Researcher: The surface this binder covers is a mostly helical, methionine-rich patch on an SCP2 sterol-binding domain-containing protein from a Saprospiraceae bacterium.

The target sequence is MTVKEFLNNLPNRVEPEALAGKESLFHFEISGEDGGDYTVKIADNQIEVMDGLVGDAKCTVKAKSKNFLKVINGETKAMMAVMMGKVKISNLSEMMEFAKYLGF

The starting design, a 77-residue minibinder, is DRAREELAYFLIYNLSKGAGKDPAKYEYYRRLLRRLFSTEEIREQFREIIRYLREEGEKEAADRVARAFEAFLRALR

Predicted structure:
């Protein structure tokens, strides 16, 4: 599973009513093999995923693709990856609020 | 459970970032950690994090957490 495949599947993982009243925008800057820049917008009871860094993010996630995938597939605990500097998160409070919807 | 473990890691991470640099941040997370976890749980989580970071070769990160742990233990007195 690639980073792009994972992010593009996020809208399919969440019931619209769980997103009611929630708004945020995340940038994912994933380097390395099969990486890329992505925007995940949460608004209007849905998650929208866009290629590139669109809009003004409340939280930016930076990681090499291999490290990001280890977290998403459960090989590394998210906060442990942050402690090791393998995943950088600019706004941990925003991430903690939305982690459930972003697969963390 | 997993959620409790991740919360402990989050609190210890922020405590360690505040240690020696941001006393207000250190104290805030110290109080939360003490309120939500037993002393024995806290010791176990610190040791697990330090062990893991050392095994991964993250010496500077492990030392930072270890120094925060020493400070935490001193404050218990």
């Amino acid at each position: 599973m690639t980073v792009k495949e994972f992010l593009n599947n996020l809208p399919n993982r969440v019931e619209p009513e769980a997103l009611a009243g929630k708004e945020s925008l995340f940038h994912f800057e994933i380097s390395g093999e099969d990486g890329g820049d992505y925007t995940v917008k949460i608004a209007d009871n849905q998650i929208e995923v866009m290629d590139g860094l669109v809009g003004d993010a409340k939280c930016t996630v930076k990681a090499k693709s291999k490290n990001f995938l280890k977290v998403i597939n459960g090989e590394t605990k998210a906060m442990m990856a942050v402690m090791m500097g393998k995943v950088k998160i600019s706004n941990l409070s925003e991430m903690m609020e939305f982690a459930k919807y972003l697969g963390f | 459970d997993r959620a409790r473990e991740e919360l402990a890691y989050f609190l210890i991470y922020n405590l360690s970032k505040g240690a020696g640099k941001d006393p207000a941040k250190y104290e805030y997370y110290r109080r939360l950690l003490r309120r939500l976890f037993s002393t024995e749980e806290i010791r176990e989580q610190f040791r697990e994090i330090i062990r893991y970071l050392r095994e991964e070769g993250e010496k500077e990160a492990a030392d930072r957490v270890a120094r925060a742990f020493e400070a935490f233990l001193r404050a218990l007195r």

Modeller: The patch runs from T76 to M84 and takes in L92, M95, M96, A99 and F104. All structures and binding outcomes here are computed, not measured. The starting design has no reliable placement on the target. Each trial edits the binder's parent sequence, meaning the best design so far.

Researcher: Is F10V/Y13M something I'd regret ordering?

Modeller: Probably; predicted binding gets worse. Two aromatic side chains on binder helix 1 become smaller, nonaromatic ones. Neither version docks convincingly, so there are no contacts to explain the drop.

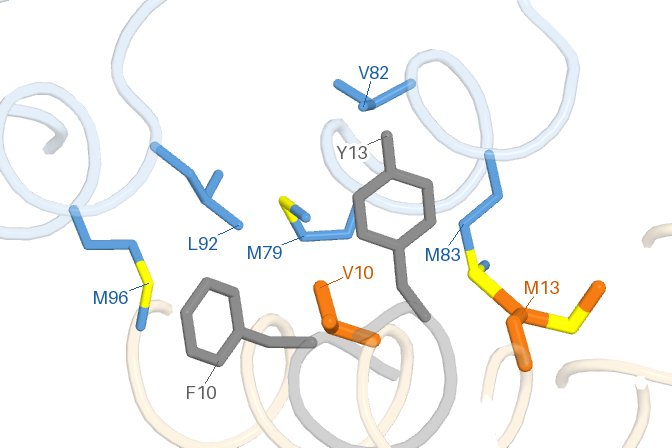
F10V/Y13M near target M79, V82, M83, L92 and M96, with old side chains gray, new ones orange and target residues blue. Dashes in these pictures mark polar contacts in a single prediction; a bond that most other predictions lack is treated as absent in the text.

Researcher: How does E6F change affinity for the target?

Modeller: It is predicted to lower it. An acid on helix 1 becomes a hydrophobic ring, but the binder's placement stays uncertain and the cause is unclear.

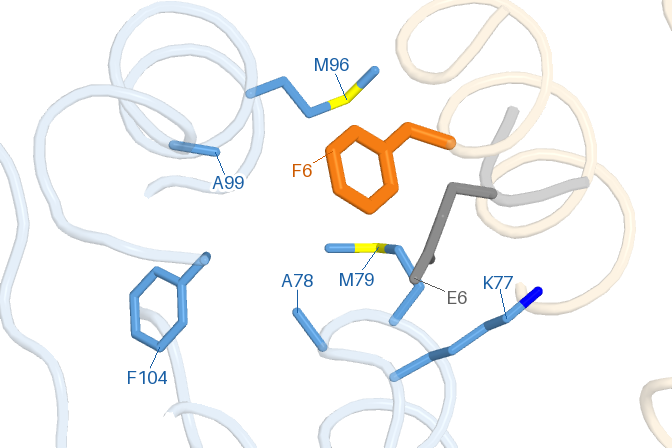
E6F with target A78, M79, M96, A99 and F104.

Researcher: Will the target be bound less tightly after F10R/L53V/E58L?

Modeller: Yes, less tightly, the model suggests. Helix 1 gains a positive charge, a helix 3 leucine shrinks, and a loop loses an acid. With no dependable complex, I can't single out a cause.

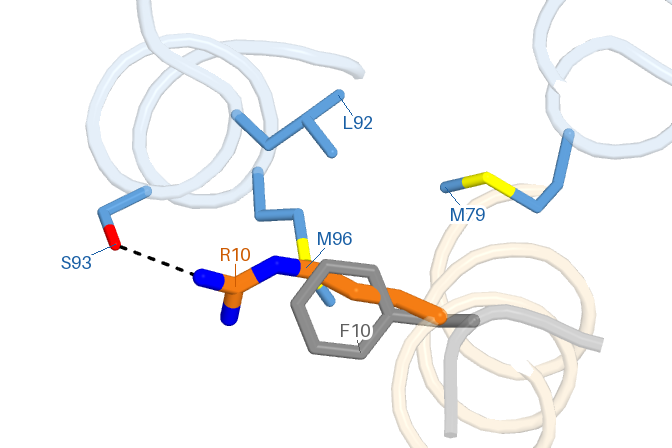
F10R beside target M79, L92, S93 and M96.

Researcher: Does the I49Y variant bind less well than the parent sequence?

Modeller: Yes, it is expected to. Tyrosine is bulkier and more polar than this helix 3 isoleucine, but the docking is too uncertain to say whether that matters. The starting design remains the parent sequence.

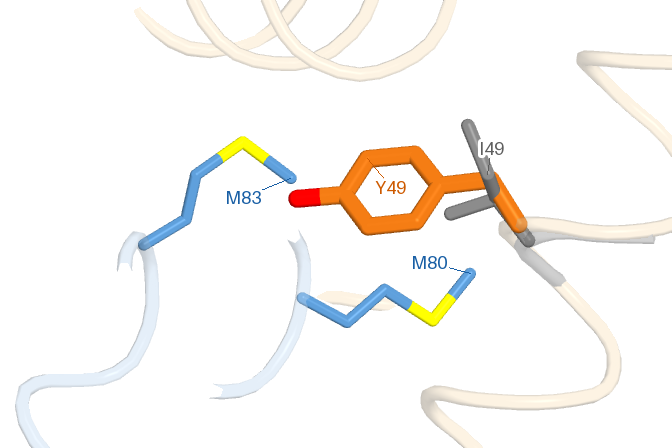
I49Y near target M80 and M83, with the old binder laid onto the new pose.

Researcher: Does binding get worse or better with L15M/Y52F/E56N?

Modeller: Most likely neither; the prediction is about level. A defined interface does appear. On binder helix 3, F52 lies against target M80 and M84, and N56 against M84, while M15 on helix 1 makes no lasting contact. The edits are not kept.

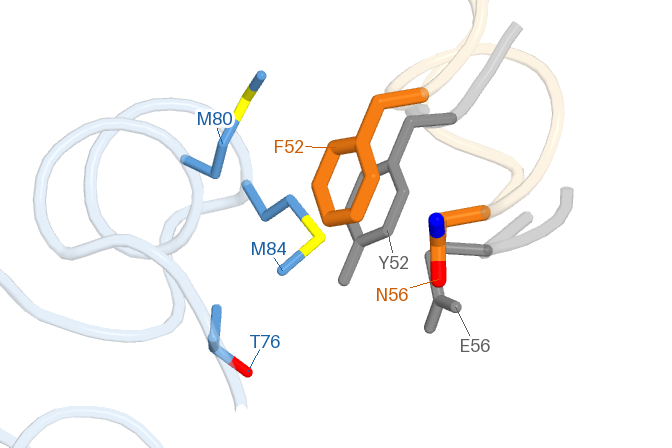
Y52F/E56N with target T76, M80 and M84.

Researcher: Does Y9E/F10A compromise binding?

Modeller: No, it's a predicted improvement, and both edits enter the parent sequence. Helix 1, previously unsettled, now has a clear position. Binder E9 forms a salt bridge with target K77 and rests against M79 and M80, while A10 meets M79 and M96. The charge pair may help fix the helix on a greasy surface, though the two edits come together and share the result.

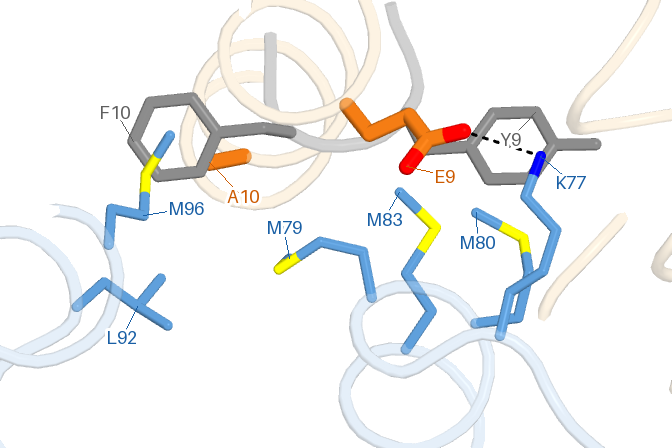
Y9E/F10A among target K77, M79, M80, M83, L92 and M96.

Researcher: Would I regret ordering Y13H/K25A?

Modeller: Not really; modelled binding is about unchanged. Binder Y13 sits against target M79, V82, M83 and L92. The smaller histidine keeps the first three but loses L92, apparently at little cost here. Position 25, on helix 2, has no consistent target contact either way. Neither edit is kept.

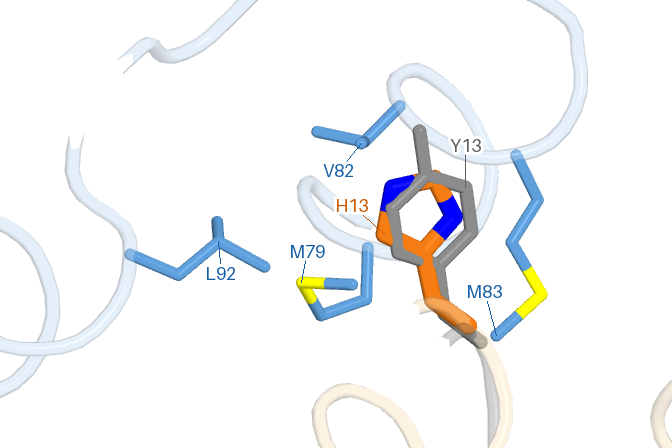
Y13H facing target M79, V82, M83 and L92.

Researcher: What does E9V/I49L do to affinity?

Modeller: It sharply lowers predicted affinity. In the parent sequence, E9 pairs with target K77, and I49 nestles against M80 and M83. With the edits, the binder no longer docks reliably. Valine cannot make the salt bridge, and leucine branches differently from isoleucine, so either could be responsible.

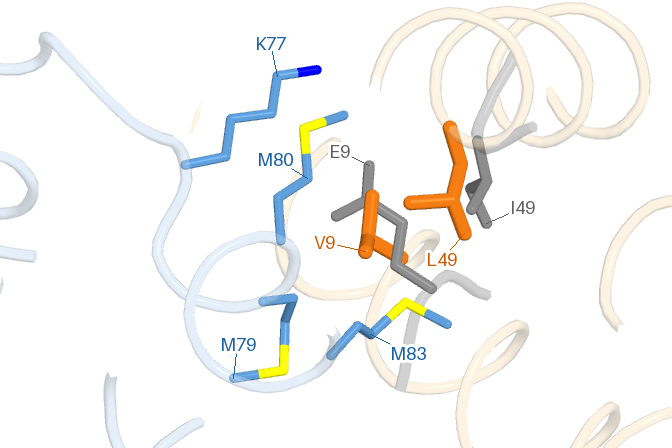
E9V/I49L with target K77, M79, M80 and M83.

Researcher: Is the target held less tightly after A10F/R43K?

Modeller: No, about equally tightly in the model. The restored phenylalanine touches target L92 and M96, where alanine touches M79 and M96. Position 43, on helix 3, stays out of the interface. Since the ring can return without evident cost, I infer that Y9E matters more than F10A in the earlier gain. The parent sequence stays as it is.

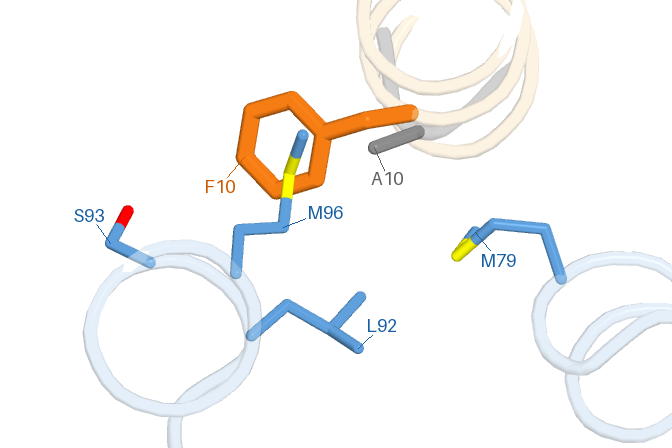
A10F beside target M79, L92, S93 and M96.

Researcher: Does E6F, made on the present parent sequence, bind less well?

Modeller: No, it is predicted to bind far better, and it is carried forward. Binder E6 only grazes target M79 and M96, whereas F6 settles against M79, M95 and M96, although A10 loses its M96 contact. Flexible methionine side chains mold well around an aromatic ring. The same edit hurts the starting design's prediction, so the ring probably pays off only once helix 1 is suitably positioned.

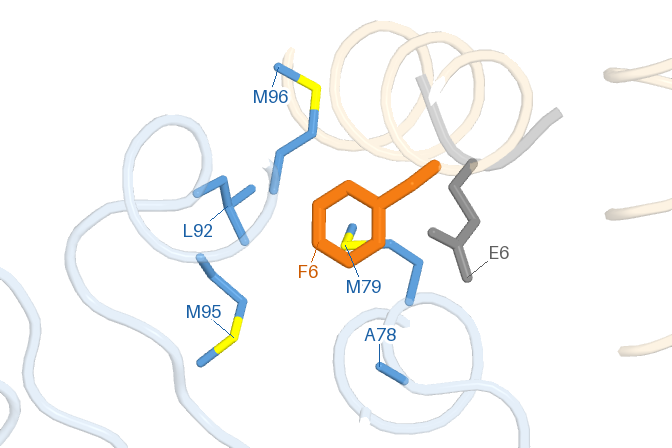
E6F among target A78, M79, L92, M95 and M96.

Researcher: Is binding worse or better with N14L?

Modeller: Neither, as far as the prediction goes. On helix 1, leucine makes real contact with target L92, which asparagine only brushes. Binder F6 also reaches A78, A99 and F104, while E9 slips off M80. The added hydrophobic contact brings no clear gain, and the edit is set aside.

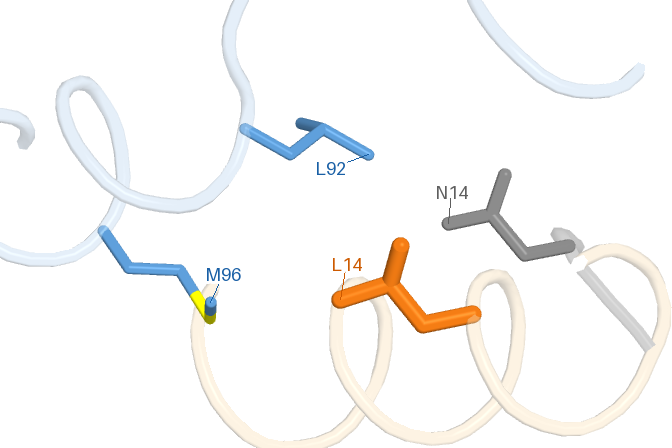
N14L next to target L92 and M96.

Researcher: Does F6Q/A61W compromise binding?

Modeller: Yes, severely, by prediction. Polar Q6 only skims the hydrophobic site that F6 occupies, and binder L7 loses target M96. On helix 4, W61 leans on M83 and hydrogen-bonds to its backbone, where alanine hardly reaches. Losing the ring at 6 is a plausible cause, given glutamate's similarly weak contact there, but the tryptophan could also contribute.

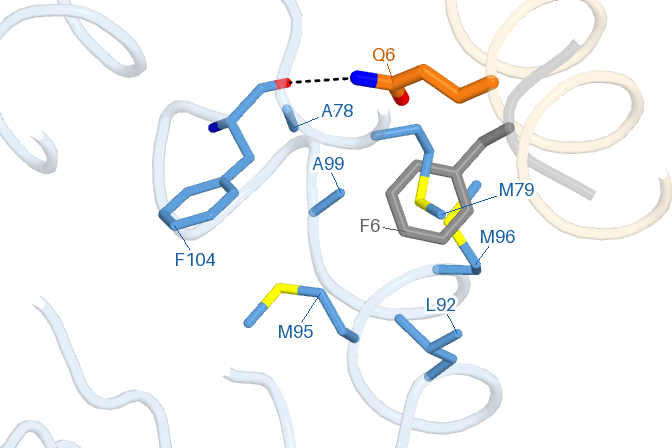
F6Q with target A78, M79, M95, M96, A99 and F104.

Researcher: Is Y13F/Y52F/R64Y an order I'd regret?

Modeller: Probably; computed binding is far worse. In the parent sequence, Y13 covers target M79, V82, M83 and L92, Y52 covers M80 and M84, and R64 on helix 4 just brushes M83. The variant has no dependable placement. Two hydroxyls and a positive charge go at once, and the contacts don't reveal which loss matters.

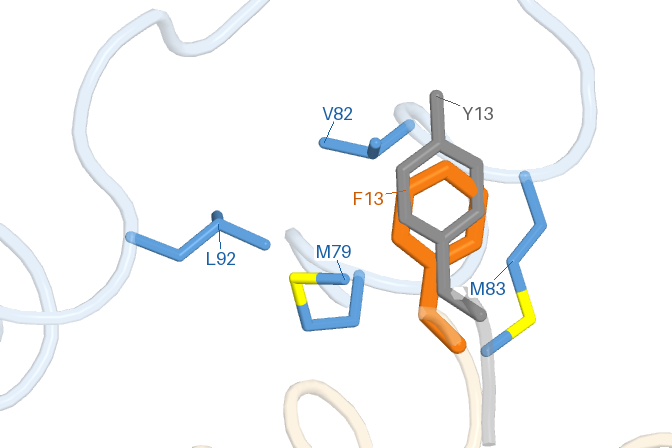
Y13F near target M79, V82, M83 and L92.

Researcher: How does R43I change affinity?

Modeller: It leaves predicted affinity about the same. Neither side chain steadily touches the target, in keeping with the earlier lysine at this position. The edit is not kept.

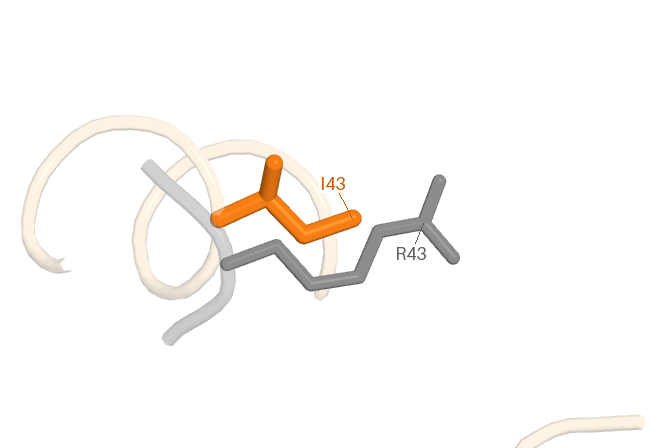
R43I, with no target residue close enough to be drawn.

Researcher: Will L7E/N14L/Y26F loosen the hold on the target?

Modeller: No, the modelled hold is much tighter, and all three edits join the parent sequence. Binder E7 touches target M96 as leucine does, presumably through its carbon stem. L14 firms up the contact with L92, and position 26 on helix 2 stays off the target. Elsewhere, F6 gains A78 and A99, and A10 regains M96. N14L alone is neutral, so the gain seems to need at least one of the other edits, perhaps through better seating of helix 1.

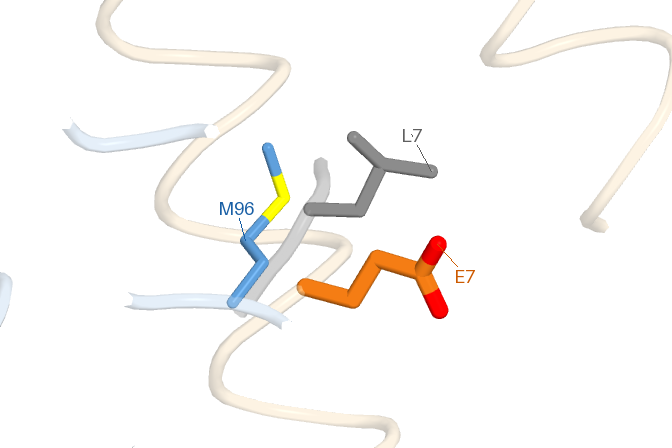
L7E beside target M96.

Researcher: Does the Y13H/P23E/E70R variant bind less well?

Modeller: Yes, less well in the prediction. Histidine again loses target L92, and binder Y52 loses M84. Positions 23 and 70, on helices 2 and 4, have no steady target contact before or after. Y13H is tolerated in an earlier trial, so either this interface depends more on the tyrosine or the other edits act indirectly.

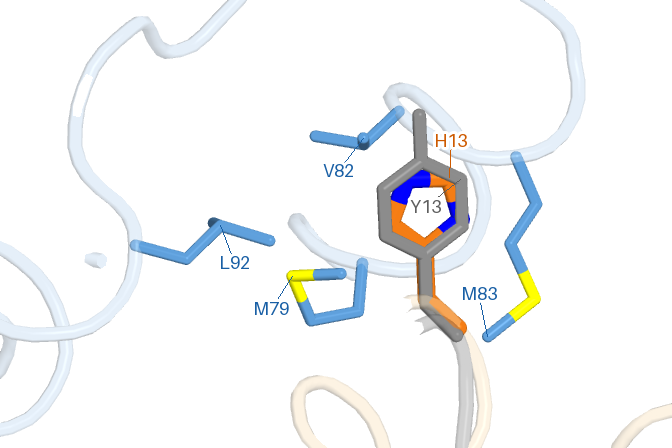
Y13H with target M79, V82, M83 and L92.

Researcher: Does binding get worse or better with K59R/D63E?

Modeller: Most likely neither; it is computed to be about the same. Both helix 4 edits preserve charge, and neither position engages the target before or after. The parent sequence is unchanged.

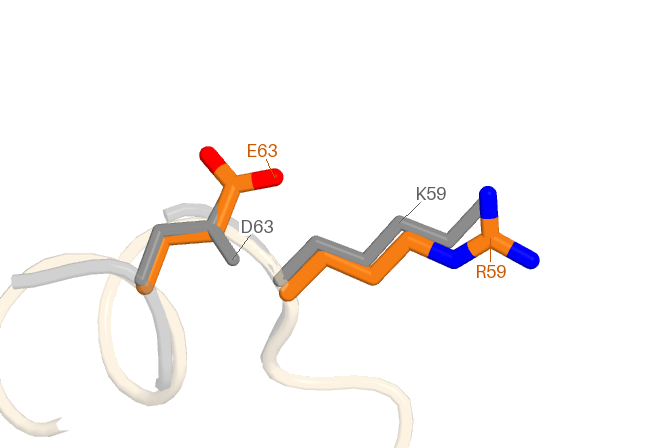
K59R/D63E, with no target residue near enough to be drawn.

Researcher: Which design is best overall?

Modeller: The one carrying E6F/L7E/Y9E/F10A/N14L/Y26F. It is predicted to bind far better than the start, with a confidently modelled interface.

Its sequence is DRAREFEAEALIYLLSKGAGKDPAKFEYYRRLLRRLFSTEEIREQFREIIRYLREEGEKEAADRVARAFEAFLRALR

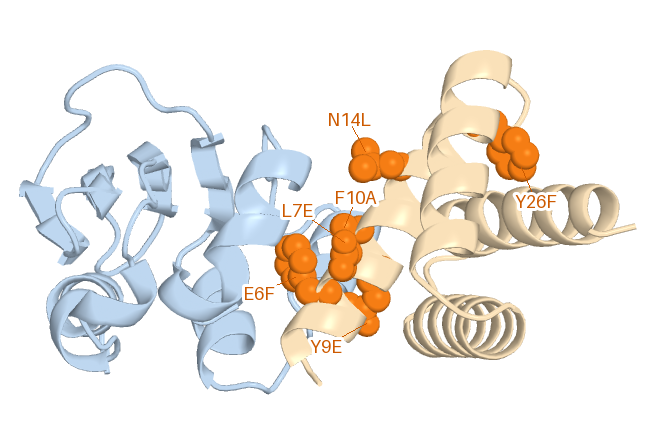
The whole final complex, with the target pale blue, the binder pale orange and side chains that differ from the start as orange spheres.

Researcher: What does this target want from a binder?

Modeller: The predictions favor hydrophobic cover for its methionines, with acids beside its K77. On binder helix 1, that means glutamates at 5 and 9 pairing with K77 and, in that setting, phenylalanine at 6 against target A78, M79, M95, M96, A99 and F104. Tyrosine at 13 spans M79, V82, M83 and L92. Binder E7, A10 and L11 border M96, and L14 meets L92. Position 10 can also take a ring, at least before F6 is present.

On binder helix 3, they favor keeping hydrophobic I49, Y52 and L53 over target M80, M83 and M84, with E56 and the loop's E58 alongside M84.

They argue against removing the ring at 6 or the acid at 9, and against replacing I49 or Y13, although most of that evidence comes from combined edits. Swaps at binder positions 43, 59 and 63, away from the interface, bring no predicted gain.